# Heavy-chain variants of an antibody Fv against a bacterial polyketide cyclase

The starting design is an antibody Fv whose VH loops lie across several strands of a bacterial polyketide cyclase and reach an adjoining loop. The structures and binding effects described here are all predicted by a model, and none is an experimental result.

Target sequence: MKNASEYLAHLKSLIILDPQVSHWTVVREEAQGDGGLFRYRLALQDGGLLEMVERFRVVAGEVQVGMYAFHWQDANGALVRRWDNAAHHPEISTYPHHVHEGAEDHVLPHEPVSAERILALVARGA

Starting design: VH: QVQLVQSGAEVKKPGASVKVSCKAFGYDITWYYMHWVRQAPGQGLEWVGWIDLDNGNTNYAQKFQGRVTMTRDTSISTAYMELSRLRSDDTAVYYCARLYEKTDSFDIWGQGTMVTVSS VL: DIQMTQSPSSVSASVGDRVTIACRASESVDTYLNWYQQRPGKAPQLLIYAAKSLQSGVPSRFSGSGSGTDFTLTINSLQPEDFATYYCQQSKSTPLTFGGGTKLEIK

Here is the predicted structure of the unmutated complex.
């Protein structure tokens, strides 16, 4: 990746080509040199929703993901999973990284993630 | 563990300036915006503006445009708000608050800094 | 600018009561509506974001509802620690704006 705009273009092409996505919306998108932030809202073919929020930098050709929140809900609007690193759960072994599974108070350890990784994880289903 | 700690109370005369600091602990401030909100005694909350702590970009409420300057020093994890040409109706508690982009809400607040402007 | 109108300005209630607080926006804010609690002498604390989502650590007796222009905060079975001032706040567009507050007092 050369810069933030190239990373955003890459992510958008992944979303456009992803067969699980029926349509999607750019809620917010910012790119300034090597840094950026986005909020994308994806309607899934099964009626679910995936909202992706990520703040990132491109450093020496590599993408650093700093702040992220990836919220997945089913067709009824119930939480399936949310991956985030907002530093709200110091009790978790992977702090600040964690996943809420099935309920807001069901918090589990999870490795750091990026938007591309989440598209793959959601595609594997629940 | 995550907190915002602000500088102490200030007493100023009309026409002076004040600079309030807000030091962050437990997270990297360069991934977030910082907002400033004030509250006059016995009154509600009023938004002053925001700063992007990575690049220094700012957005100020029209009421404060030309009198407020928001800055940061990322090497010490600190945001600043300076208000110039103070008048008695600037007497308020000034809060820094972190915006969490996922929720579009202020999930962490500083303890507040009382600024009193009296002649 | 989006004006936020909050009612009532104050309410007296007893422990165990149910209280509702209304918030109205001058134009649609969709679901970009937050609720904060402020205890005397303390900074505000986030209770509810996106109109109805509870912030982590907030007791389930708090709930939010509404979308567009009309929003409600409900507190079921009031506890002694709930006597505070409550603010709604729209986060759809700058300048970010708050309601005038609702002071909840012990009866």
């Amino acid at each position: 990746m050369k810069n933030a705009s190239e990373y955003l273009a890459h992510l958008k092409s992944l979303i456009i080509l992803d067969p699980q996505v029926s349509h999607w919306t750019v809620v917010r998108e910012e790119a300034q040199g090597d840094g950026g932030l986005f909020r994308y809202r994806l309607a899934l073919q099964d009626g679910g929703l995936l909202e992706m929020v990520e703040r990132f930098r491109v450093v020496a050709g590599e993408v650093q993901v700093g702040m992220y929140a990836f919220h997945w809900q089913d067709a009824n609007g119930a939480l399936v999973r949310r991956w985030d690193n907002a530093a709200h759960h110091p009790e978790i072994s992977t702090y600040p990284h964690h996943v809420h599974e099935g309920a807001e108070d069901h918090v589990l350890p999870h490795e750091p993630v990026s938007a591309e990784r989440i598209l793959a994880l959601v595609a594997r289903g629940a | 563990q995550v907190q915002l700690v602000q500088s102490g109370a200030e007493v100023k005369k009309p026409g002076a300036s004040v600079k309030v600091s807000c030091k962050a602990f437990g997270y990297d401030i360069t991934w977030y915006y910082m907002h400033w909100v004030r509250q006059a005694p016995g009154q509600g909350l009023e938004w002053v503006g925001w700063i992007d702590l990575d690049n220094g970009n700012t957005n100020y409420a029209q009421k404060f445009q030309g009198r407020v300057t928001m800055t940061r020093d990322t090497s010490i994890s600190t945001a600043y708000m300076e208000l110039s040409r103070l008048r008695s109706d600037d007497t308020a508690v000034y809060y820094c608050a972190r915006l969490y982009e996922k929720t579009d809400s202020f999930d962490i607040w500083g303890q507040g800094t009382m600024v009193t402007v009296s002649s | 600018d989006i004006q936020m109108t909050q009612s009532p300005s104050s309410v007296s209630a007893s422990v165990g009561d149910r209280v509702t607080i209304a918030c109205r926006a001058s134009e649609s804010v969709d679901t970009y509506l937050n609720w904060y609690q402020q205890r005397p002498g303390k900074a505000p604390q986030l209770l509810i974001y996106a109109a109805k989502s509870l912030q982590s650590g907030v007791p389930s007796r708090f709930s939010g509802s509404g979308s567009g222009t009309d929003f409600t905060l409900t507190i079921n079975s009031l506890q002694p620690e709930d006597f505070a001032t409550y603010y709604c706040q729209q986060s759809k567009s700058t300048p970010l704006t708050f309601g005038g507050g609702t002071k909840l007092e012990i009866k």

Residues are numbered sequentially along each chain, not by an antibody scheme. CDR-H1 rests on the target around Arg57 and Met67, while CDR-H2 offers aspartates to target Arg55 and Arg57. CDR-H3 stretches from target Arg28 and Arg39 to the loop bearing Ala86 and His88. VL lies outside the interface.

## 1. VH Y32N

The first swap puts asparagine in place of VH Tyr32, a CDR-H1 residue that rests against target Met67. Computed binding goes down sharply, and the starting design is kept. The model cannot place the variant reliably, so its contacts are unknown. A small polar amide is probably a poor substitute for an aromatic ring beside methionine.

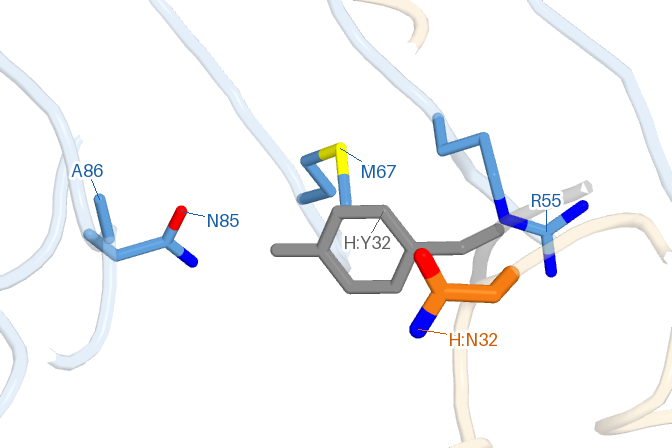
VH Y32N, with the old side chain in gray, the new one in orange, and target Arg55, Met67, Asn85 and Ala86 in blue. Here and below, any dashes link polar atoms that lie close in one sampled model; the discussion ignores those that don't recur across predictions.

## 2. VH Y100K

In CDR-H3, VH Tyr100 lies against target Met67, Ala86 and His88. With lysine there, the Fv is far less likely to bind, by the model, and the swap is dropped. No dependable binding geometry emerges. The ring presumably links strand and loop with a broad surface that a flexible, charged chain cannot supply.

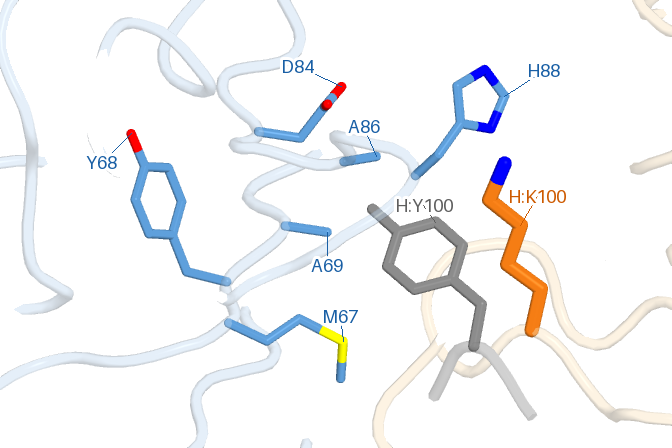
VH Y100K among target Met67, Tyr68, Ala69, Asp84, Ala86 and His88.

## 3. VH T30I

Isoleucine replaces VH Thr30 of CDR-H1, which hydrogen-bonds to target Arg57 through both backbone and side chain. Predicted affinity rises, making this the best design so far.

Ile30 gives up those bonds and only grazes target Arg55 and Arg57, while VH Trp31 gains contact with target Gln64. The loop may settle more favorably, but the isoleucine's own contacts do not explain the gain.

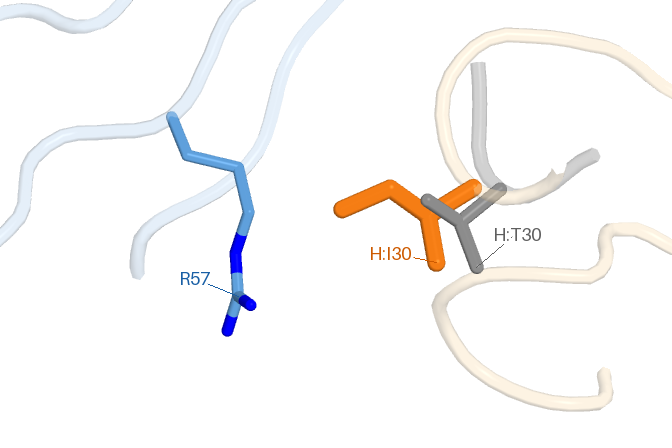
VH T30I beside target Arg57.

## 4. VH E101D

This round shortens VH Glu101 in CDR-H3 to aspartate. The glutamate lies along target Arg28, Leu37, Val53 and Met67, forms a salt bridge with Arg28, and bonds through its backbone to Arg39. The modelled interaction gets much weaker, so glutamate stays.

The variant's placement is too uncertain to assign contacts. Since the charge is unchanged, reach is the likely issue: the extra methylene may let glutamate cover the nonpolar patch and still meet the arginine.

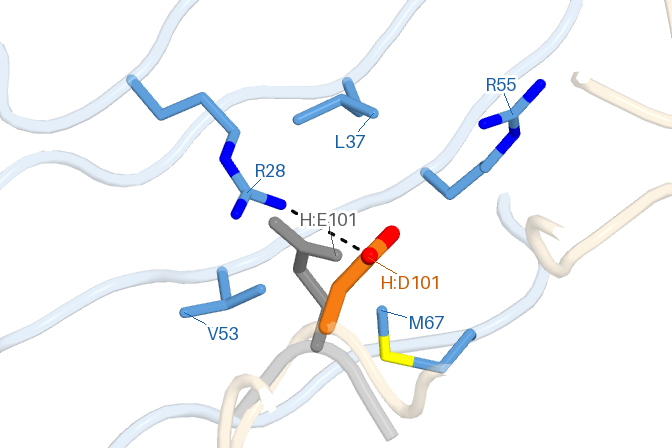
VH E101D with target Arg28, Leu37, Val53, Arg55 and Met67.

## 5. VH K102Y

VH Lys102, also in CDR-H3, becomes tyrosine. The lysine pairs with target Glu51 and touches Ala69 and His71, and its positive charge sits near target Arg39, to which its backbone is hydrogen-bonded. Computed binding goes up, and K102Y is carried forward with T30I.

Tyr102 keeps the backbone bond, lies against target Ala69, His71 and Arg82, and adds a hydrogen bond to His71. Wider packing and relief from charge repulsion appear to outweigh the lost salt bridge.

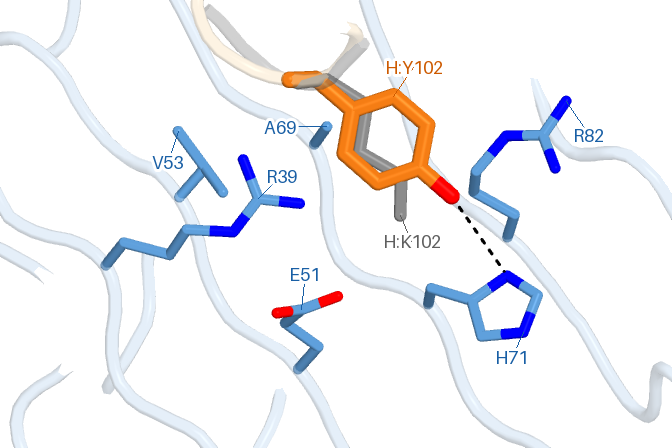
VH K102Y amid target Arg39, Glu51, Ala69, His71 and Arg82.

## 6. VH Y102V

Valine is next tried in place of VH Tyr102, whose ring meets target Ala69, His71 and Arg82. Predicted affinity falls, and the tyrosine is retained.

Val102 preserves the backbone bond to target Arg39 and touches Val53 and Ala69, but no longer reaches His71 or Arg82. VH Tyr100 also loses target His88, and VH Glu101 loses target Val53. Nonpolar character alone seems insufficient without tyrosine's length and hydroxyl.

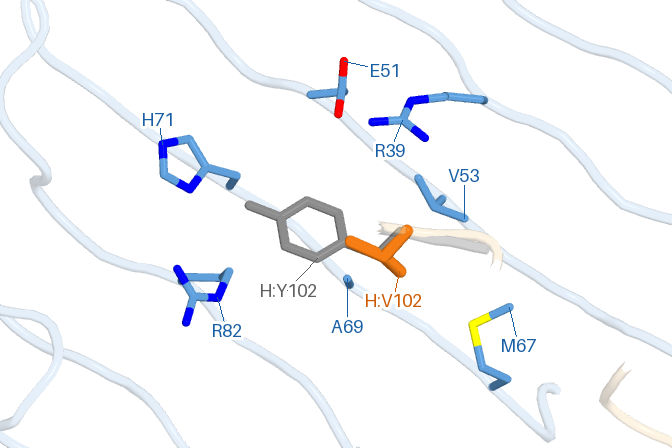
VH Y102V with target Arg39, Val53, Ala69, His71 and Arg82.

## 7. VH D54T+Y100I

Threonine replaces VH Asp54 in CDR-H2, which forms salt bridges with target Arg55 and Arg57. Isoleucine simultaneously replaces VH Tyr100, the ring against target Met67, Ala86 and His88. The pair brings a steep fall in predicted affinity, and neither swap is kept.

Thr54 hydrogen-bonds to target Arg55, and Ile100 scarcely reaches Ala86. VH Tyr33 shifts from target Glu30 to Arg55, and VH Asn55 and Asn57 release target Gln32. New contacts, from VH Val2 to target Ala87 and VL Tyr32 to target Arg41, do not compensate. A cost from losing the ring would agree with round 2, but the two swaps cannot be separated.

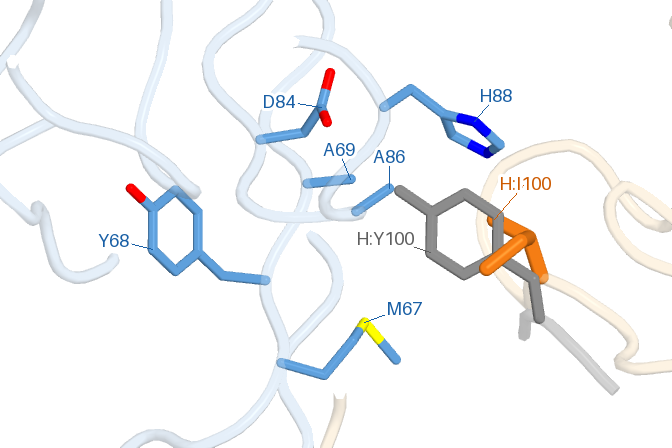
VH Y100I near target Met67, Ala86 and His88.

## 8. VH R98D

At the base of CDR-H3, VH Arg98 hydrogen-bonds to the backbone of target Ala86. When aspartate takes its place, the modelled interaction gets weaker, so arginine remains.

Asp98 has no lasting contact with the target. VH Tyr100 loses target His88, although VH Val2 gains target Ala87. Aspartate is short and cannot donate arginine's hydrogen bond, which probably loosens the hold on this target loop.

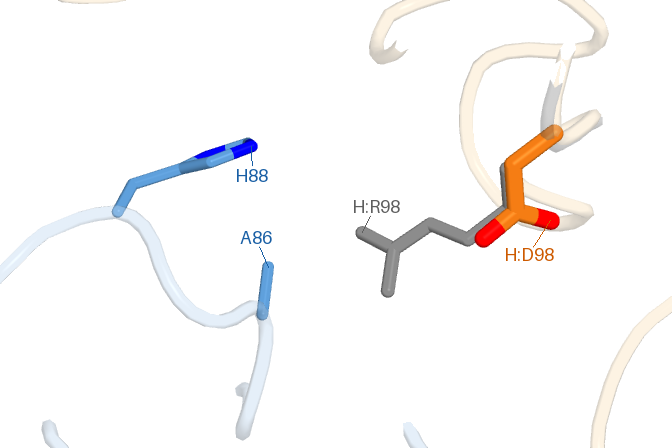
VH R98D beside target Ala86 and His88.

## 9. VH D54E

This swap lengthens VH Asp54, the partner of target Arg55 and Arg57, to glutamate. Computed binding is essentially unchanged, and the best design so far keeps aspartate. Glu54 makes both salt bridges and also leans on target Arg57, suggesting that this site accepts either length of acid.

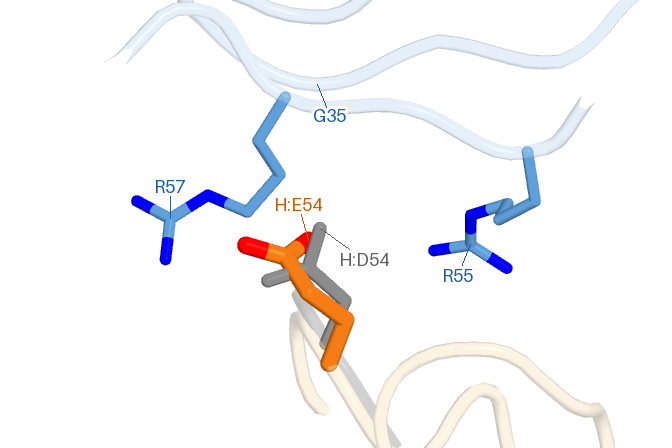
VH D54E with target Gly35, Arg55 and Arg57.

## 10. VH L53P+T103Q

VH Leu53 in CDR-H2 becomes proline, and VH Thr103 in CDR-H3 becomes glutamine. Neither original residue touches the target consistently. The variant is more likely to bind, by the model, and both swaps join the best design so far.

Pro53 still makes no persistent contact, and Gln103 merely brushes target His88, so the contacts leave the gain unexplained. Proline might stiffen its loop in a useful shape, but either swap could be responsible.

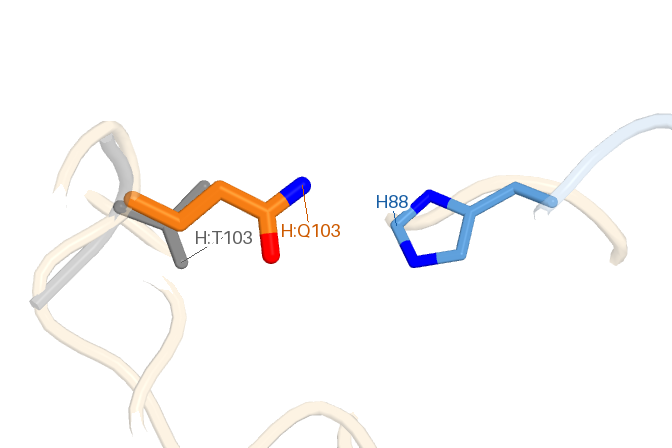
VH T103Q next to target His88.

## 11. VH N55S

Serine replaces VH Asn55, which sits against target Gln32 from CDR-H2. Predicted affinity holds about level, and the swap is not adopted. Ser55 only skims that glutamine, so close packing here seems to contribute little.

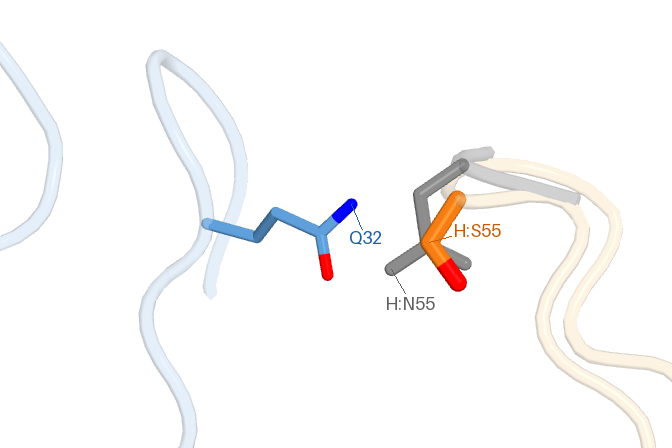
VH N55S beside target Gln32.

## 12. VH Y102D

Aspartate is tried at VH Tyr102, which now covers target Val53, Ala69, His71 and Arg82 and hydrogen-bonds to His71. Computed binding goes down, leaving tyrosine in place.

Asp102 retains only the backbone bond to target Arg39 and the contact with Ala69, and it brings a negative charge near target Glu51. As with valine, lost reach is a likely cause, perhaps compounded by repulsion.

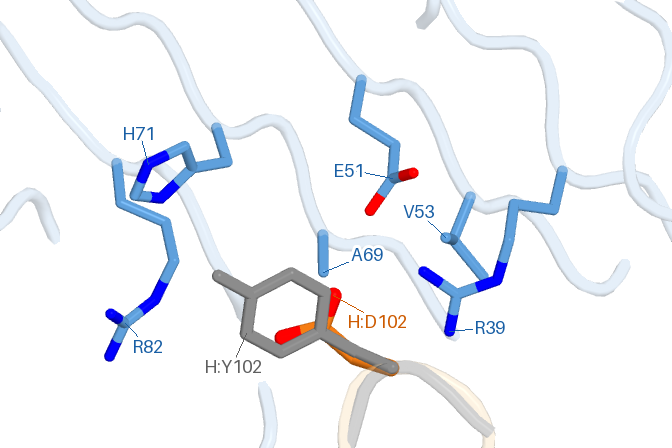
VH Y102D among target Arg39, Glu51, Val53, Ala69, His71 and Arg82.

## 13. VH Y33N

VH Tyr33 in CDR-H1, at this stage hydrogen-bonded to target Arg28 and Glu30, is changed to asparagine. The modelled interaction is about as strong as before, and tyrosine is kept.

Asn33 bonds to target Arg55 instead, as does the backbone of VH Ile30, while VH Asp54 loses its salt bridge to that arginine. The polar network appears to rearrange, with gains roughly offsetting losses.

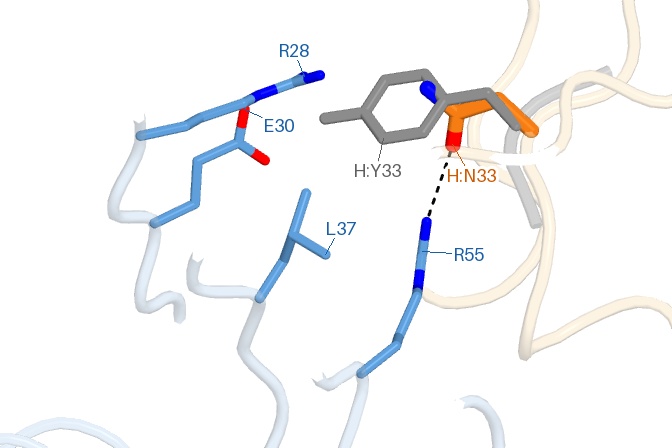
VH Y33N with target Arg28, Glu30, Leu37 and Arg55.

## 14. VH W31I+Y33D

In CDR-H1, isoleucine replaces VH Trp31, which spreads over target Arg55, Phe56, Arg57 and Gly66. Aspartate replaces VH Tyr33, the partner of target Arg28 and Glu30. Predicted affinity falls, and the pair is set aside.

Ile31 touches target Gly66 and Met67. Asp33 forms salt bridges with target Arg28 and Arg55, while VH Asp54 loses its own to Arg55. Because round 13 tolerates losing both that bridge and the tyrosine, removal of the broad indole is a plausible cause, although neither swap is tested alone.

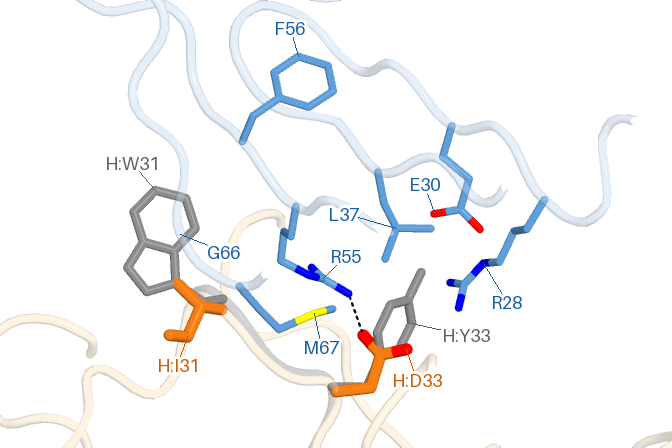
VH W31I+Y33D with target Arg28, Glu30, Arg55, Phe56, Gly66 and Met67.

## The final design and the target's preferences

The best design overall comes from round 10 and carries VH T30I+L53P+K102Y+T103Q, with VL unchanged. Its predicted binding is far stronger than that of the starting design, and its interface is modelled with confidence.

Final design: VH: QVQLVQSGAEVKKPGASVKVSCKAFGYDIIWYYMHWVRQAPGQGLEWVGWIDPDNGNTNYAQKFQGRVTMTRDTSISTAYMELSRLRSDDTAVYYCARLYEYQDSFDIWGQGTMVTVSS VL: DIQMTQSPSSVSASVGDRVTIACRASESVDTYLNWYQQRPGKAPQLLIYAAKSLQSGVPSRFSGSGSGTDFTLTINSLQPEDFATYYCQQSKSTPLTFGGGTKLEIK

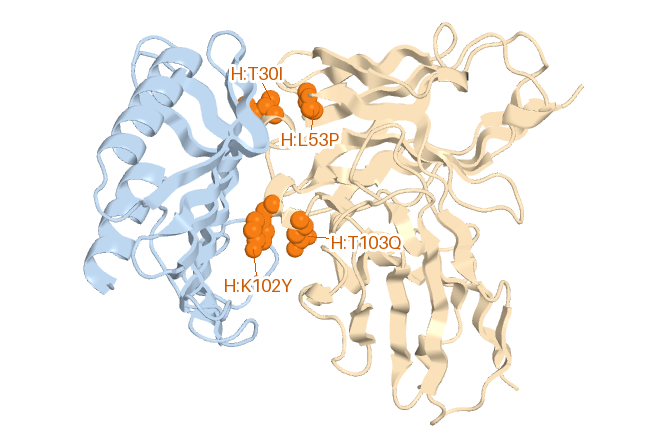
The whole final complex, with the target in pale blue, the Fv in pale orange, and side chains that differ from the start as orange spheres.

The predictions favor a CDR-H3 with long or aromatic side chains at its main contacts. VH Arg98 holds the backbone of target Ala86, VH Tyr100 spans target Met67 and His88, and VH Glu101 reaches target Arg28. At VH position 102, a tyrosine extending to target His71 and Arg82 is preferred over lysine, valine or aspartate. In CDR-H1, the model favors the ring of VH Tyr32 on target Met67 and, less certainly, the broad face of VH Trp31.

Acids complement the target's arginines, with VH Asp52 at Arg55, VH Asp54 at Arg55 and Arg57, and VH Asp104 at Arg39. Of these, only position 54 is varied, and glutamate serves about as well. VH positions 33 and 55 tolerate the smaller neutral residues tried. VH Ile30 and the Pro53 and Gln103 pair are favored despite little direct contact. The changes to avoid, by the model, are removing the rings at VH positions 32, 100 and 102, shortening VH Glu101, and turning VH Arg98 into an acid.